# Shaping a nanobody against elongation factor 1-beta

The target was elongation factor 1-beta from an archaeon of the TACK group, a protein that helps another elongation factor exchange GDP for GTP during translation. The binding site spanned several strands and their adjoining loops, mixing hydrophobic and acidic side chains.

Target sequence: MAENALLIEIIPDDPDVNLDEILKKIQDTLPADVTLKDYKVEPFVFGLNKLKIMLIIPEKEGLTTEIEETINSIPGISAEILSITRL

Starting nanobody: QVQLVEYGGGSVQAGGYLRLSCVASGSVSSINIEGWYRQAPGKERELVASITKDGKIKYADSVKGRFTISRDNAKNTVYLQMNSLKPEDTAVYYCAALARGKRALDYWGQGTQVTVSS

Predicted starting complex, target first:
Amino acid sequence: MAENALLIEIIPDDPDVNLDEILKKIQDTLPADVTLKDYKVEPFVFGLNKLKIMLIIPEKEGLTTEIEETINSIPGISAEILSITRL
Amino acid sequence: QVQLVEYGGGSVQAGGYLRLSCVASGSVSSINIEGWYRQAPGKERELVASITKDGKIKYADSVKGRFTISRDNAKNTVYLQMNSLKPEDTAVYYCAALARGKRALDYWGQGTQVTVSS
């Protein structure tokens, strides 16, 4: 079946937010048919780091919205889908 | 949308002091972190100091113990007190702000020159 690659950027509210813990929380809360393919921690501004993740997801109605809302419900961060690529 | 305006730049002898202020207007409630960058001629812009909405502060190693950042929420103003100034502190100082959820540092003041003579 068709799959999509989602590139998501996660920015912490302050430098005390532990991005390793955020990544683990994301993995624990995502649906079973969503695969974390890769991640990267990059410098950002004001001494923050940002977390980029790549998820492989099936084409399902509403799944992209569900994922974005689920990740954004995690305290201390904000997330934005940067791209969606059909595989 | 956020607008930032710097005040307080100028010329001073080494060992002196200056106080910069950055007045924010517009959608100021969206600001999550504010602070100061500086850029000396021929160098990249570098972080000097930052303060979060919750009051957490960070300084560049080169200014620790000499510079103090603070915020007056009633005036939407961030201050940078610069003591024990050195010629190496000579730069254009920029106020900057990051709104929650932004992927880039899009809000900058026009910059104010600080010149420290020996």

Residues are numbered sequentially along each chain, without an antibody numbering scheme. All structures and binding outcomes here came from computation, and none was measured.

In the starting model, the binder's I33, Y37, L47, S50, L98 and L105 gathered around the target's F46, with Y37 also hydrogen bonding to its backbone. The binder's K56, R100 and R103 formed salt bridges with acidic target residues.

A script chose the changes, which always refer to the binder. Each variant was built on the reference, the best design so far, and replaced it only if predicted to bind better.

## Where CDR1 and CDR3 met the target

The first variant combined N32A in CDR1 with L105A in CDR3. N32 had hydrogen bonded to the backbone of the target's D13, and L105 had rested against its V45 and F46. When these changes were introduced, predicted binding was essentially unchanged, so the starting design stayed. A32 only grazed D13, and A105 had no lasting contact. The pose shifted, bringing the binder's A104 onto the target's I11 and its D106 onto V45, which may have offset the losses.

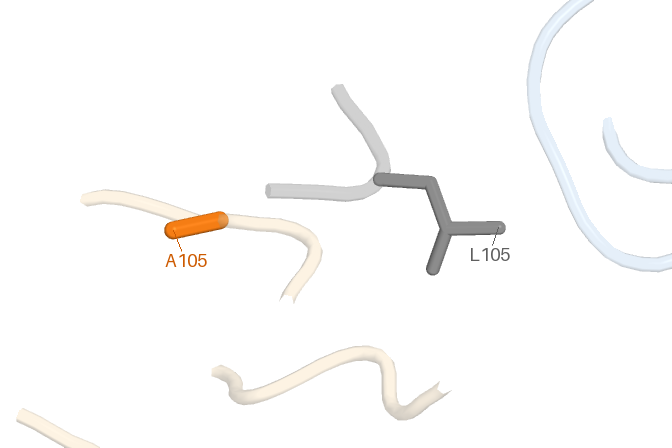
L105A, with the old binder laid onto the new pose and no target residue near enough to draw; close-ups show old side chains in gray, new ones in orange and target residues in blue. These views use one predicted model apiece and draw its polar contacts as dashes; a bond that most other predictions lack is treated as absent in the text.

Next came R100F and D106V, both in CDR3. R100 had formed a salt bridge with the target's D13 and a hydrogen bond to the I77 backbone, while D106 had no stable partner. The predicted affinity came out ahead, and this variant became the reference. F100 lay across the target's I11, P12, D13, I77 and S78, V106 met F44 and V45, and the binder's A104 reached I11. Burying nonpolar surface probably repaid the lost polar bonds, though either change could have supplied the gain.

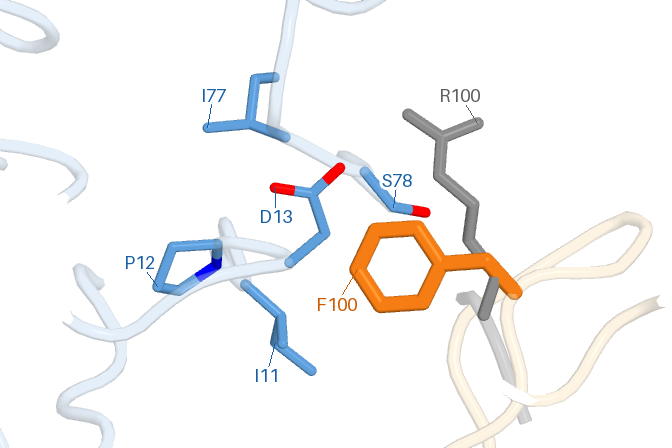
R100F beside the target's I11, P12, D13, I77 and S78.

I33F in CDR1 was paired with K56G in CDR2. I33 had touched the target's F46 and L48, and K56 had made salt bridges with D14 and D16. Under this variant, the modelled interaction was favoured, and both changes were carried forward. F33 added contacts with D13 and P15. G56 made no lasting contact, but the binder's D54 no longer sat near the target's like-charged D14. Wider packing or eased repulsion could have helped, and exposed salt bridges are often worth little.

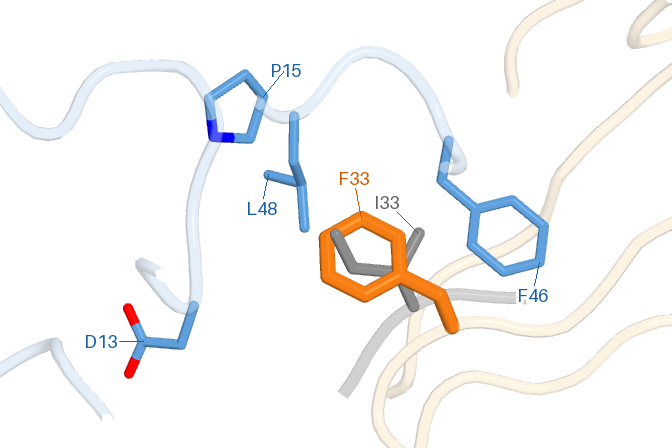
I33F among the target's D13, P15, F46 and L48.

Another variant carried N32S and the reversal F100R. By now N32 only brushed the target's D13, while F100 covered I11, P12, D13 and S78. The computed verdict was reduced binding. S32 had no steady partner. R100 regained its salt bridge with D13 and hydrogen bonded to S78 and the P12 backbone, but the binder's A104 left I11. Polar bonds, which compete with water, seemed a poor exchange for the ring's packing.

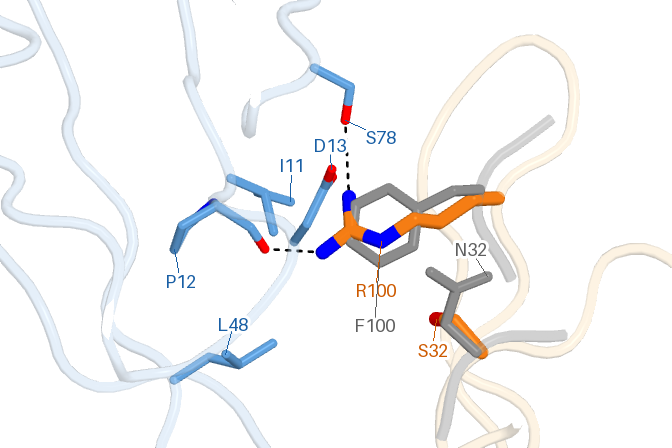
F100R and N32S near the target's I11, P12, D13, L48 and S78.

## Around the target's F46 and I11

A97E and L98W altered the start of CDR3, where A97 skimmed the target's F46 and L98 sat against F44, V45 and F46. Introduced into this binder, they greatly impaired predicted binding. W98 reached further, to I11 and L48, while the binder's F100 and A104 both lost I11. The tryptophan may have displaced useful neighbours, and E97, still hardly touching F46, may have put a charge where it was poorly tolerated.

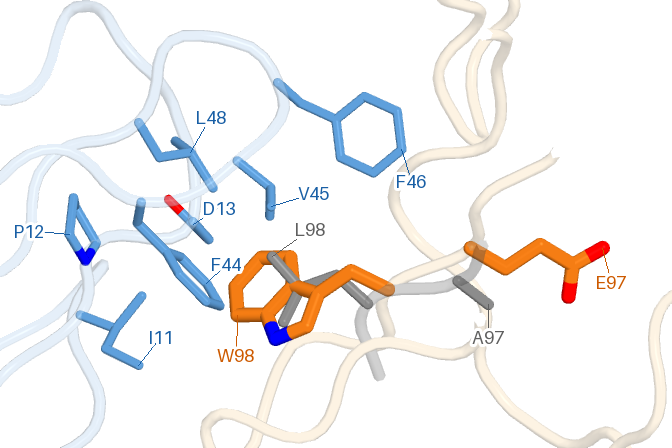
L98W and A97E with the target's I11, F44, V45, F46 and L48.

S50M in CDR2 came with F100S. S50 had lain against the target's F46, and F100 across the patch from I11 to D13 and S78. With these changes in place, modelled binding was much weakened. M50 still met F46, but S100 scarcely reached D13. Losing the ring's broad contact was the likeliest cause, although crowding by methionine could not be excluded.

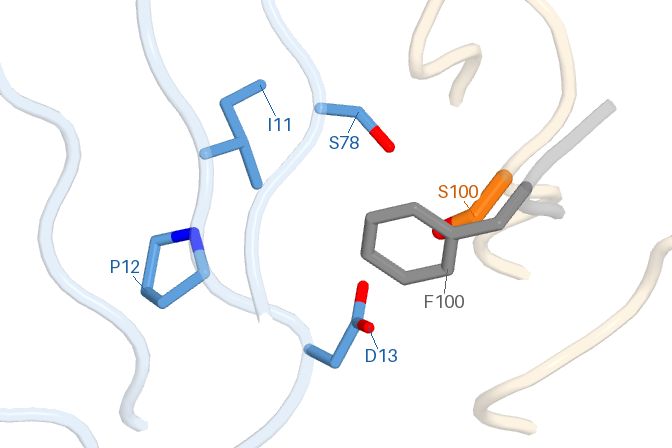
F100S beside the target's I11, P12, D13 and S78.

F33W and E34S changed neighbours in CDR1. F33 had contacted the target's D13, P15, F46 and L48, and E34 had just grazed F46. The expected affinity fell behind the reference. W33 kept the other contacts but lost D13, while S34 remained marginal. The larger ring perhaps fitted this space less well.

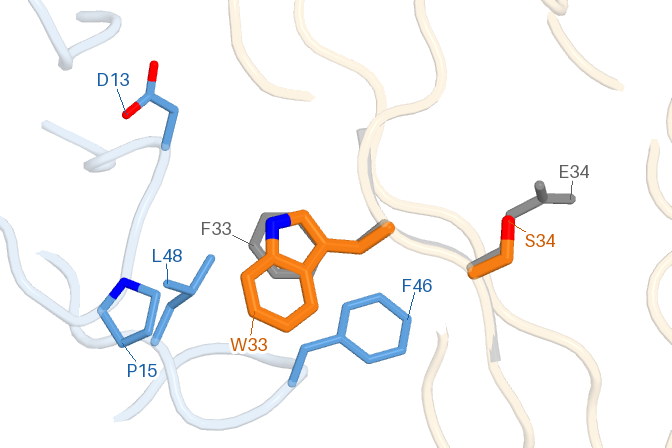
F33W and E34S near the target's D13, P15, F46 and L48.

F100W and V106M enlarged two CDR3 residues, the first lying on the target's I11 patch and the second on F44 and V45. Under this variant, the interaction was predicted to be strongly disfavoured. W100 kept the phenylalanine's partners and added I77, while M106 traded F44 for F46. These contacts did not explain so large a drop, though extra bulk may have strained the loop.

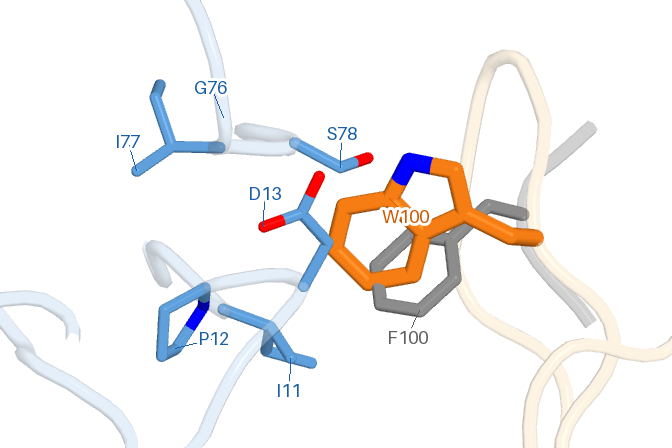
F100W against the target's I11, P12, D13, G76, I77 and S78.

F100Y added a hydroxyl to the ring on that same patch, and K102L replaced a CDR3 lysine that only brushed the target's S78. The model's verdict was reduced binding. Y100 stayed on I11 and S78 and hydrogen bonded to the P12 backbone, but no longer packed against P12 or D13. L102 found no partner. Accommodating the hydroxyl may have cost some fit, or exposing the leucine may have hurt.

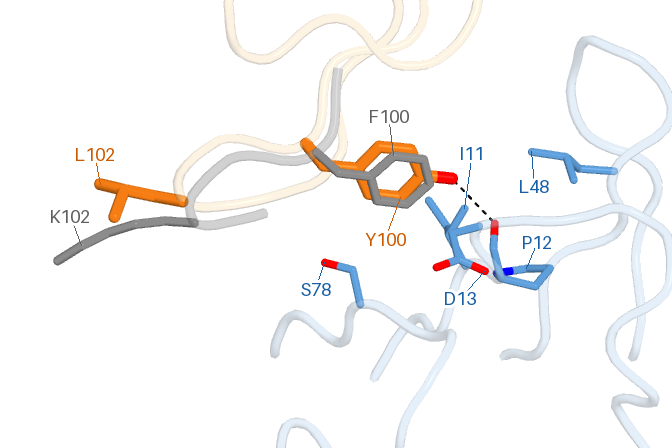
F100Y and K102L near the target's I11, P12, D13, L48 and S78.

## CDR1 and its neighbours

N32V was combined with F33I, restoring the original isoleucine. N32 had been barely in reach of the target's D13, while F33 touched D13, P15, F46 and L48. Together the changes improved predicted binding, giving a new reference. V32 and I33 both settled against D13, and I33 kept F46 and L48. The binder's K58 took up the target's P15 and formed a salt bridge with D16, and F100 regained I77. Compact branched side chains may have let the surfaces sit together better. Evidently the ring at 33 was dispensable.

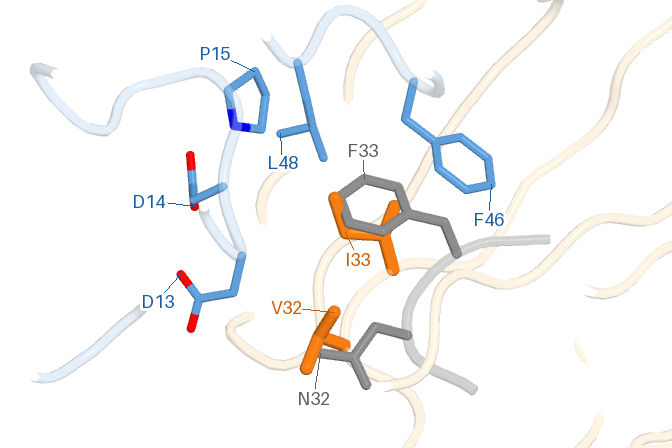
F33I and N32V beside the target's D13, D14, P15, F46 and L48.

G35D in CDR1 and A104F in CDR3 replaced two small residues. G35 had lightly touched the target's F46, and A104 had rested on I11. When they were introduced, predicted binding was severely weakened, and the model could not place the binder reliably. With no contacts to interpret, crowding at either position or a charge beside F46 remained only plausible explanations.

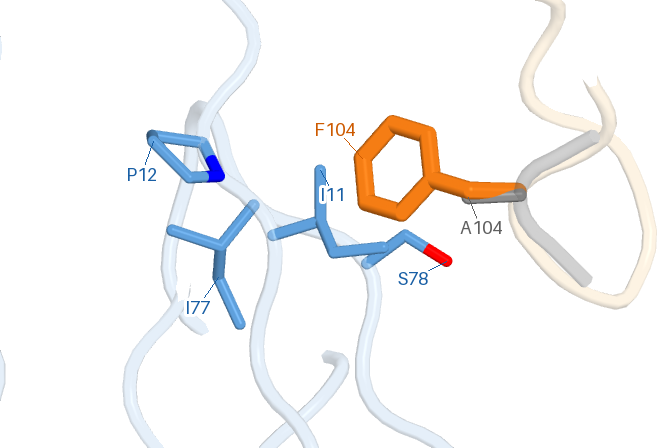
A104F, laid onto the reference pose, near the target's I11, P12, I77 and S78.

G35N put a neutral side chain at the glycine bordering the target's F46, while F100W enlarged the ring covering I11, P12, D13, I77 and S78. The computed affinity came out far behind, with no dependable pose. Tryptophan at 100 had appeared in a poor variant before, so the blame could not go to position 35 alone.

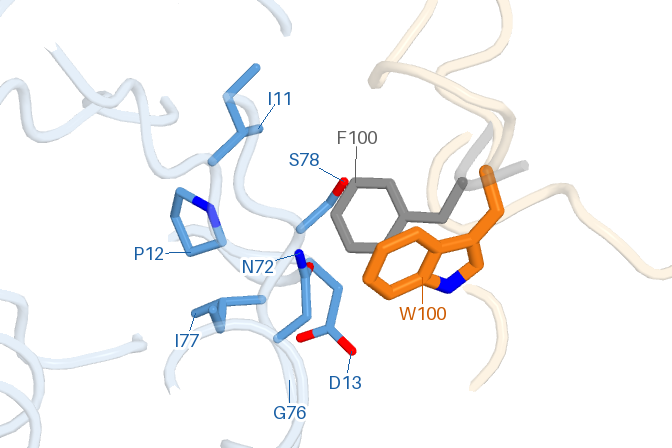
F100W, laid onto the reference pose, with the target's I11, P12, D13, I77 and S78.

V32I lengthened a side chain resting on the target's D13, and K53R changed a CDR2 residue with no regular target contact. Under this variant, the modelled interaction was disfavoured. I32 still touched D13 and R53 stayed free, but the binder's I33 lost D13 and its K58 lost the salt bridge to D16. Even one extra carbon may have nudged the loops apart.

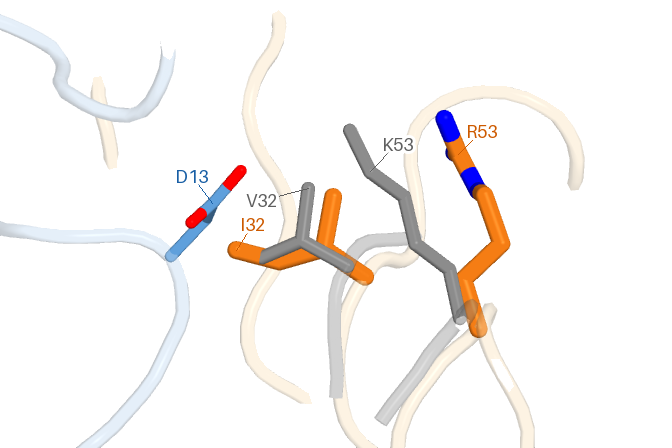
V32I and K53R with the target's D13.

G35Y placed an aromatic ring at the glycine next to the target's F46, and K53I altered the unengaged CDR2 lysine. The predicted verdict was sharply reduced binding, again without a trustworthy pose. Charged, polar and aromatic replacements for G35 had now all accompanied large losses, suggesting a lack of room for any of them.

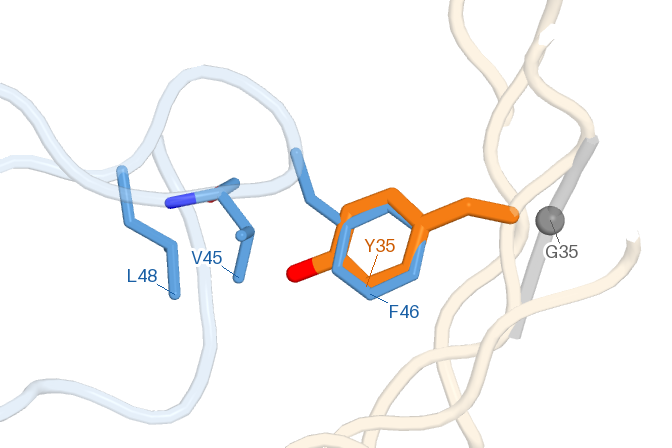
G35Y, laid onto the reference pose, beside the target's V45, F46 and L48.

## Across the three CDR loops

I33T and F100L changed the residue spanning the target's D13, F46 and L48 and the ring on its I11 patch. In this binder, they were predicted to impair binding heavily. The pose moved, T33 kept only F46, and L100 had no lasting contact. The binder's V32 and K58 also lost their partners. Threonine was probably too small and polar, and leucine may have lacked the flat face this patch suited.

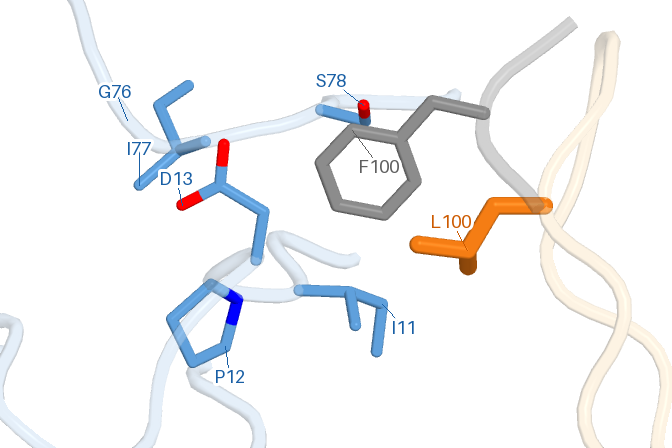
F100L near the target's I11, P12, D13, G76, I77 and S78.

G35D returned, this time with S50T. G35 had grazed the target's F46, and S50 had packed against it. With both introduced, computed binding was greatly weakened. In a shifted pose D35 pressed on F46, while T50 and the framework residues Y37 and L47 lost their packing against it. This supported the idea that glycine left space for the target's ring, though threonine may have added to the crowding.

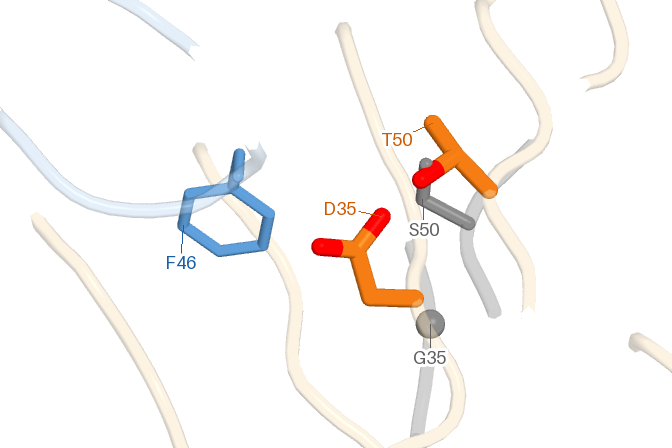
G35D and S50T around the target's F46.

S30L and E34Q both fell in CDR1, where S30 had no consistent target contact and E34 only skimmed the target's F46. The predicted affinity came out about even, and the reference stayed. L30 remained unengaged and Q34 marginal, so neither position appeared to contribute much.

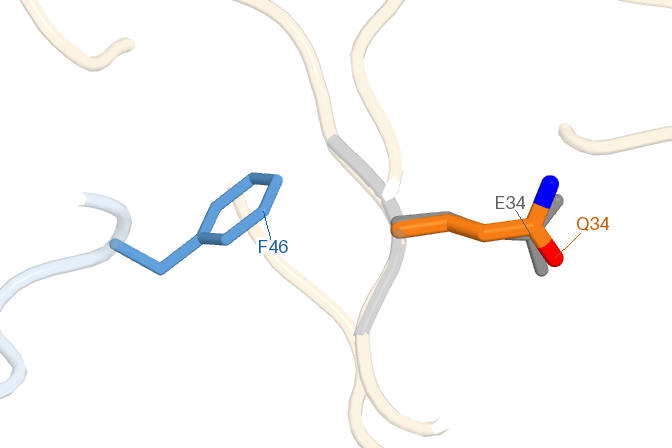
E34Q beside the target's F46.

I33D and A104S made two nonpolar residues polar. I33 had touched the target's D13, F46 and L48, and A104 its I11. Under this variant, the interaction was expected to be strongly disfavoured, and no reliable pose emerged. An aspartate would plausibly suffer both from the hydrophobic surroundings and from repulsion by D13, though the serine's share was unknown.

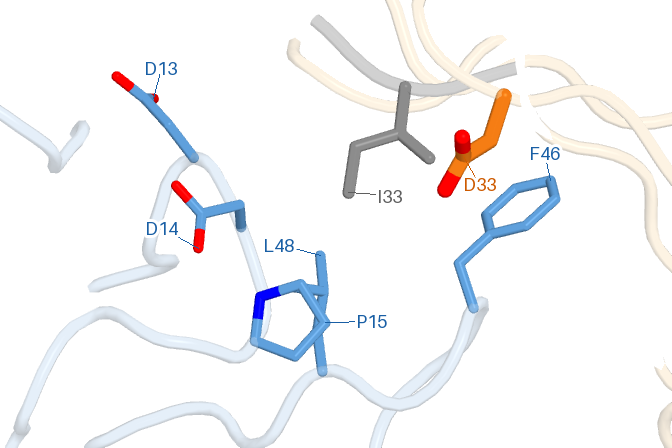
I33D among the target's D13, D14, P15, F46 and L48.

F100Y was also tried with R103S in CDR3. F100 had covered the target's I11 patch, and R103 had lain against E80 in a salt bridge. The modelled verdict was reduced binding. Y100 hydrogen bonded to the backbone of I11, P12 and D13 but stopped packing on I11 and P12, while S103 hardly reached S78 or E80. The new bonds apparently failed to repay the lost packing and charge pair.

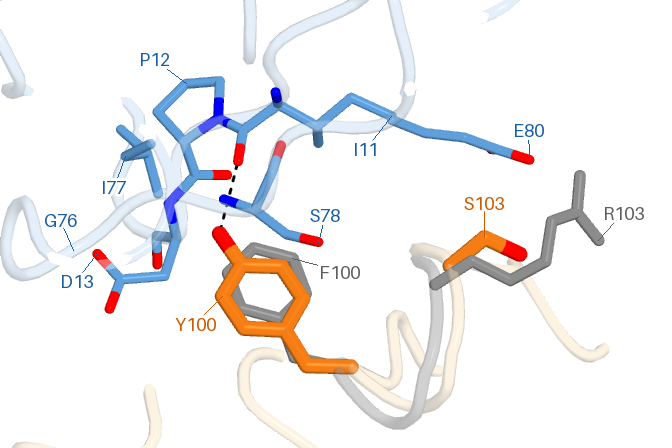
F100Y and R103S with the target's I11, P12, D13, I77, S78 and E80.

## What this target wants from a binder

The best design carried N32V, K56G, R100F and D106V. It was predicted to bind far better than the start, with a confidently modelled interface.

Its sequence: QVQLVEYGGGSVQAGGYLRLSCVASGSVSSIVIEGWYRQAPGKERELVASITKDGGIKYADSVKGRFTISRDNAKNTVYLQMNSLKPEDTAVYYCAALAFGKRALVYWGQGTQVTVSS

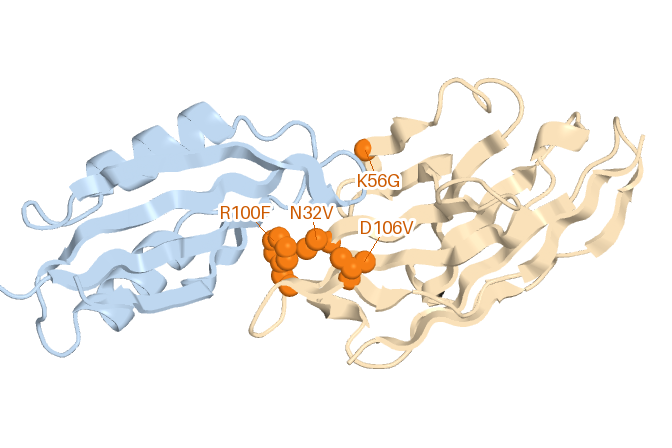
The final complex, with the target in pale blue, the binder in pale orange and side chains that differ from the start as orange spheres.

The predictions favoured enclosing the target's F46 with the binder's I33, Y37, L47, S50, A96 and L98, keeping Y37's backbone hydrogen bond and a glycine at 35. They also favoured phenylalanine at 100, spread over the target's I11, P12, D13, I77 and S78. Variants with arginine, serine, leucine, tyrosine or tryptophan there all did worse, although each carried a second change.

Around these anchors, the models preferred compact nonpolar side chains: V32 on the target's D13, A104 on I11, and V106 on F44 and V45. Positive charge suited the edges, with the binder's K58 paired to D16 and R103 to E80, while K56 was dispensable.

The predictions argued against side chains at 35, polar residues at 33, and extra bulk at 98, 104 or 106, with the caution that these changes were never tested alone. Across the variants, they favoured a close nonpolar fit over larger side chains or additional hydrogen bonds.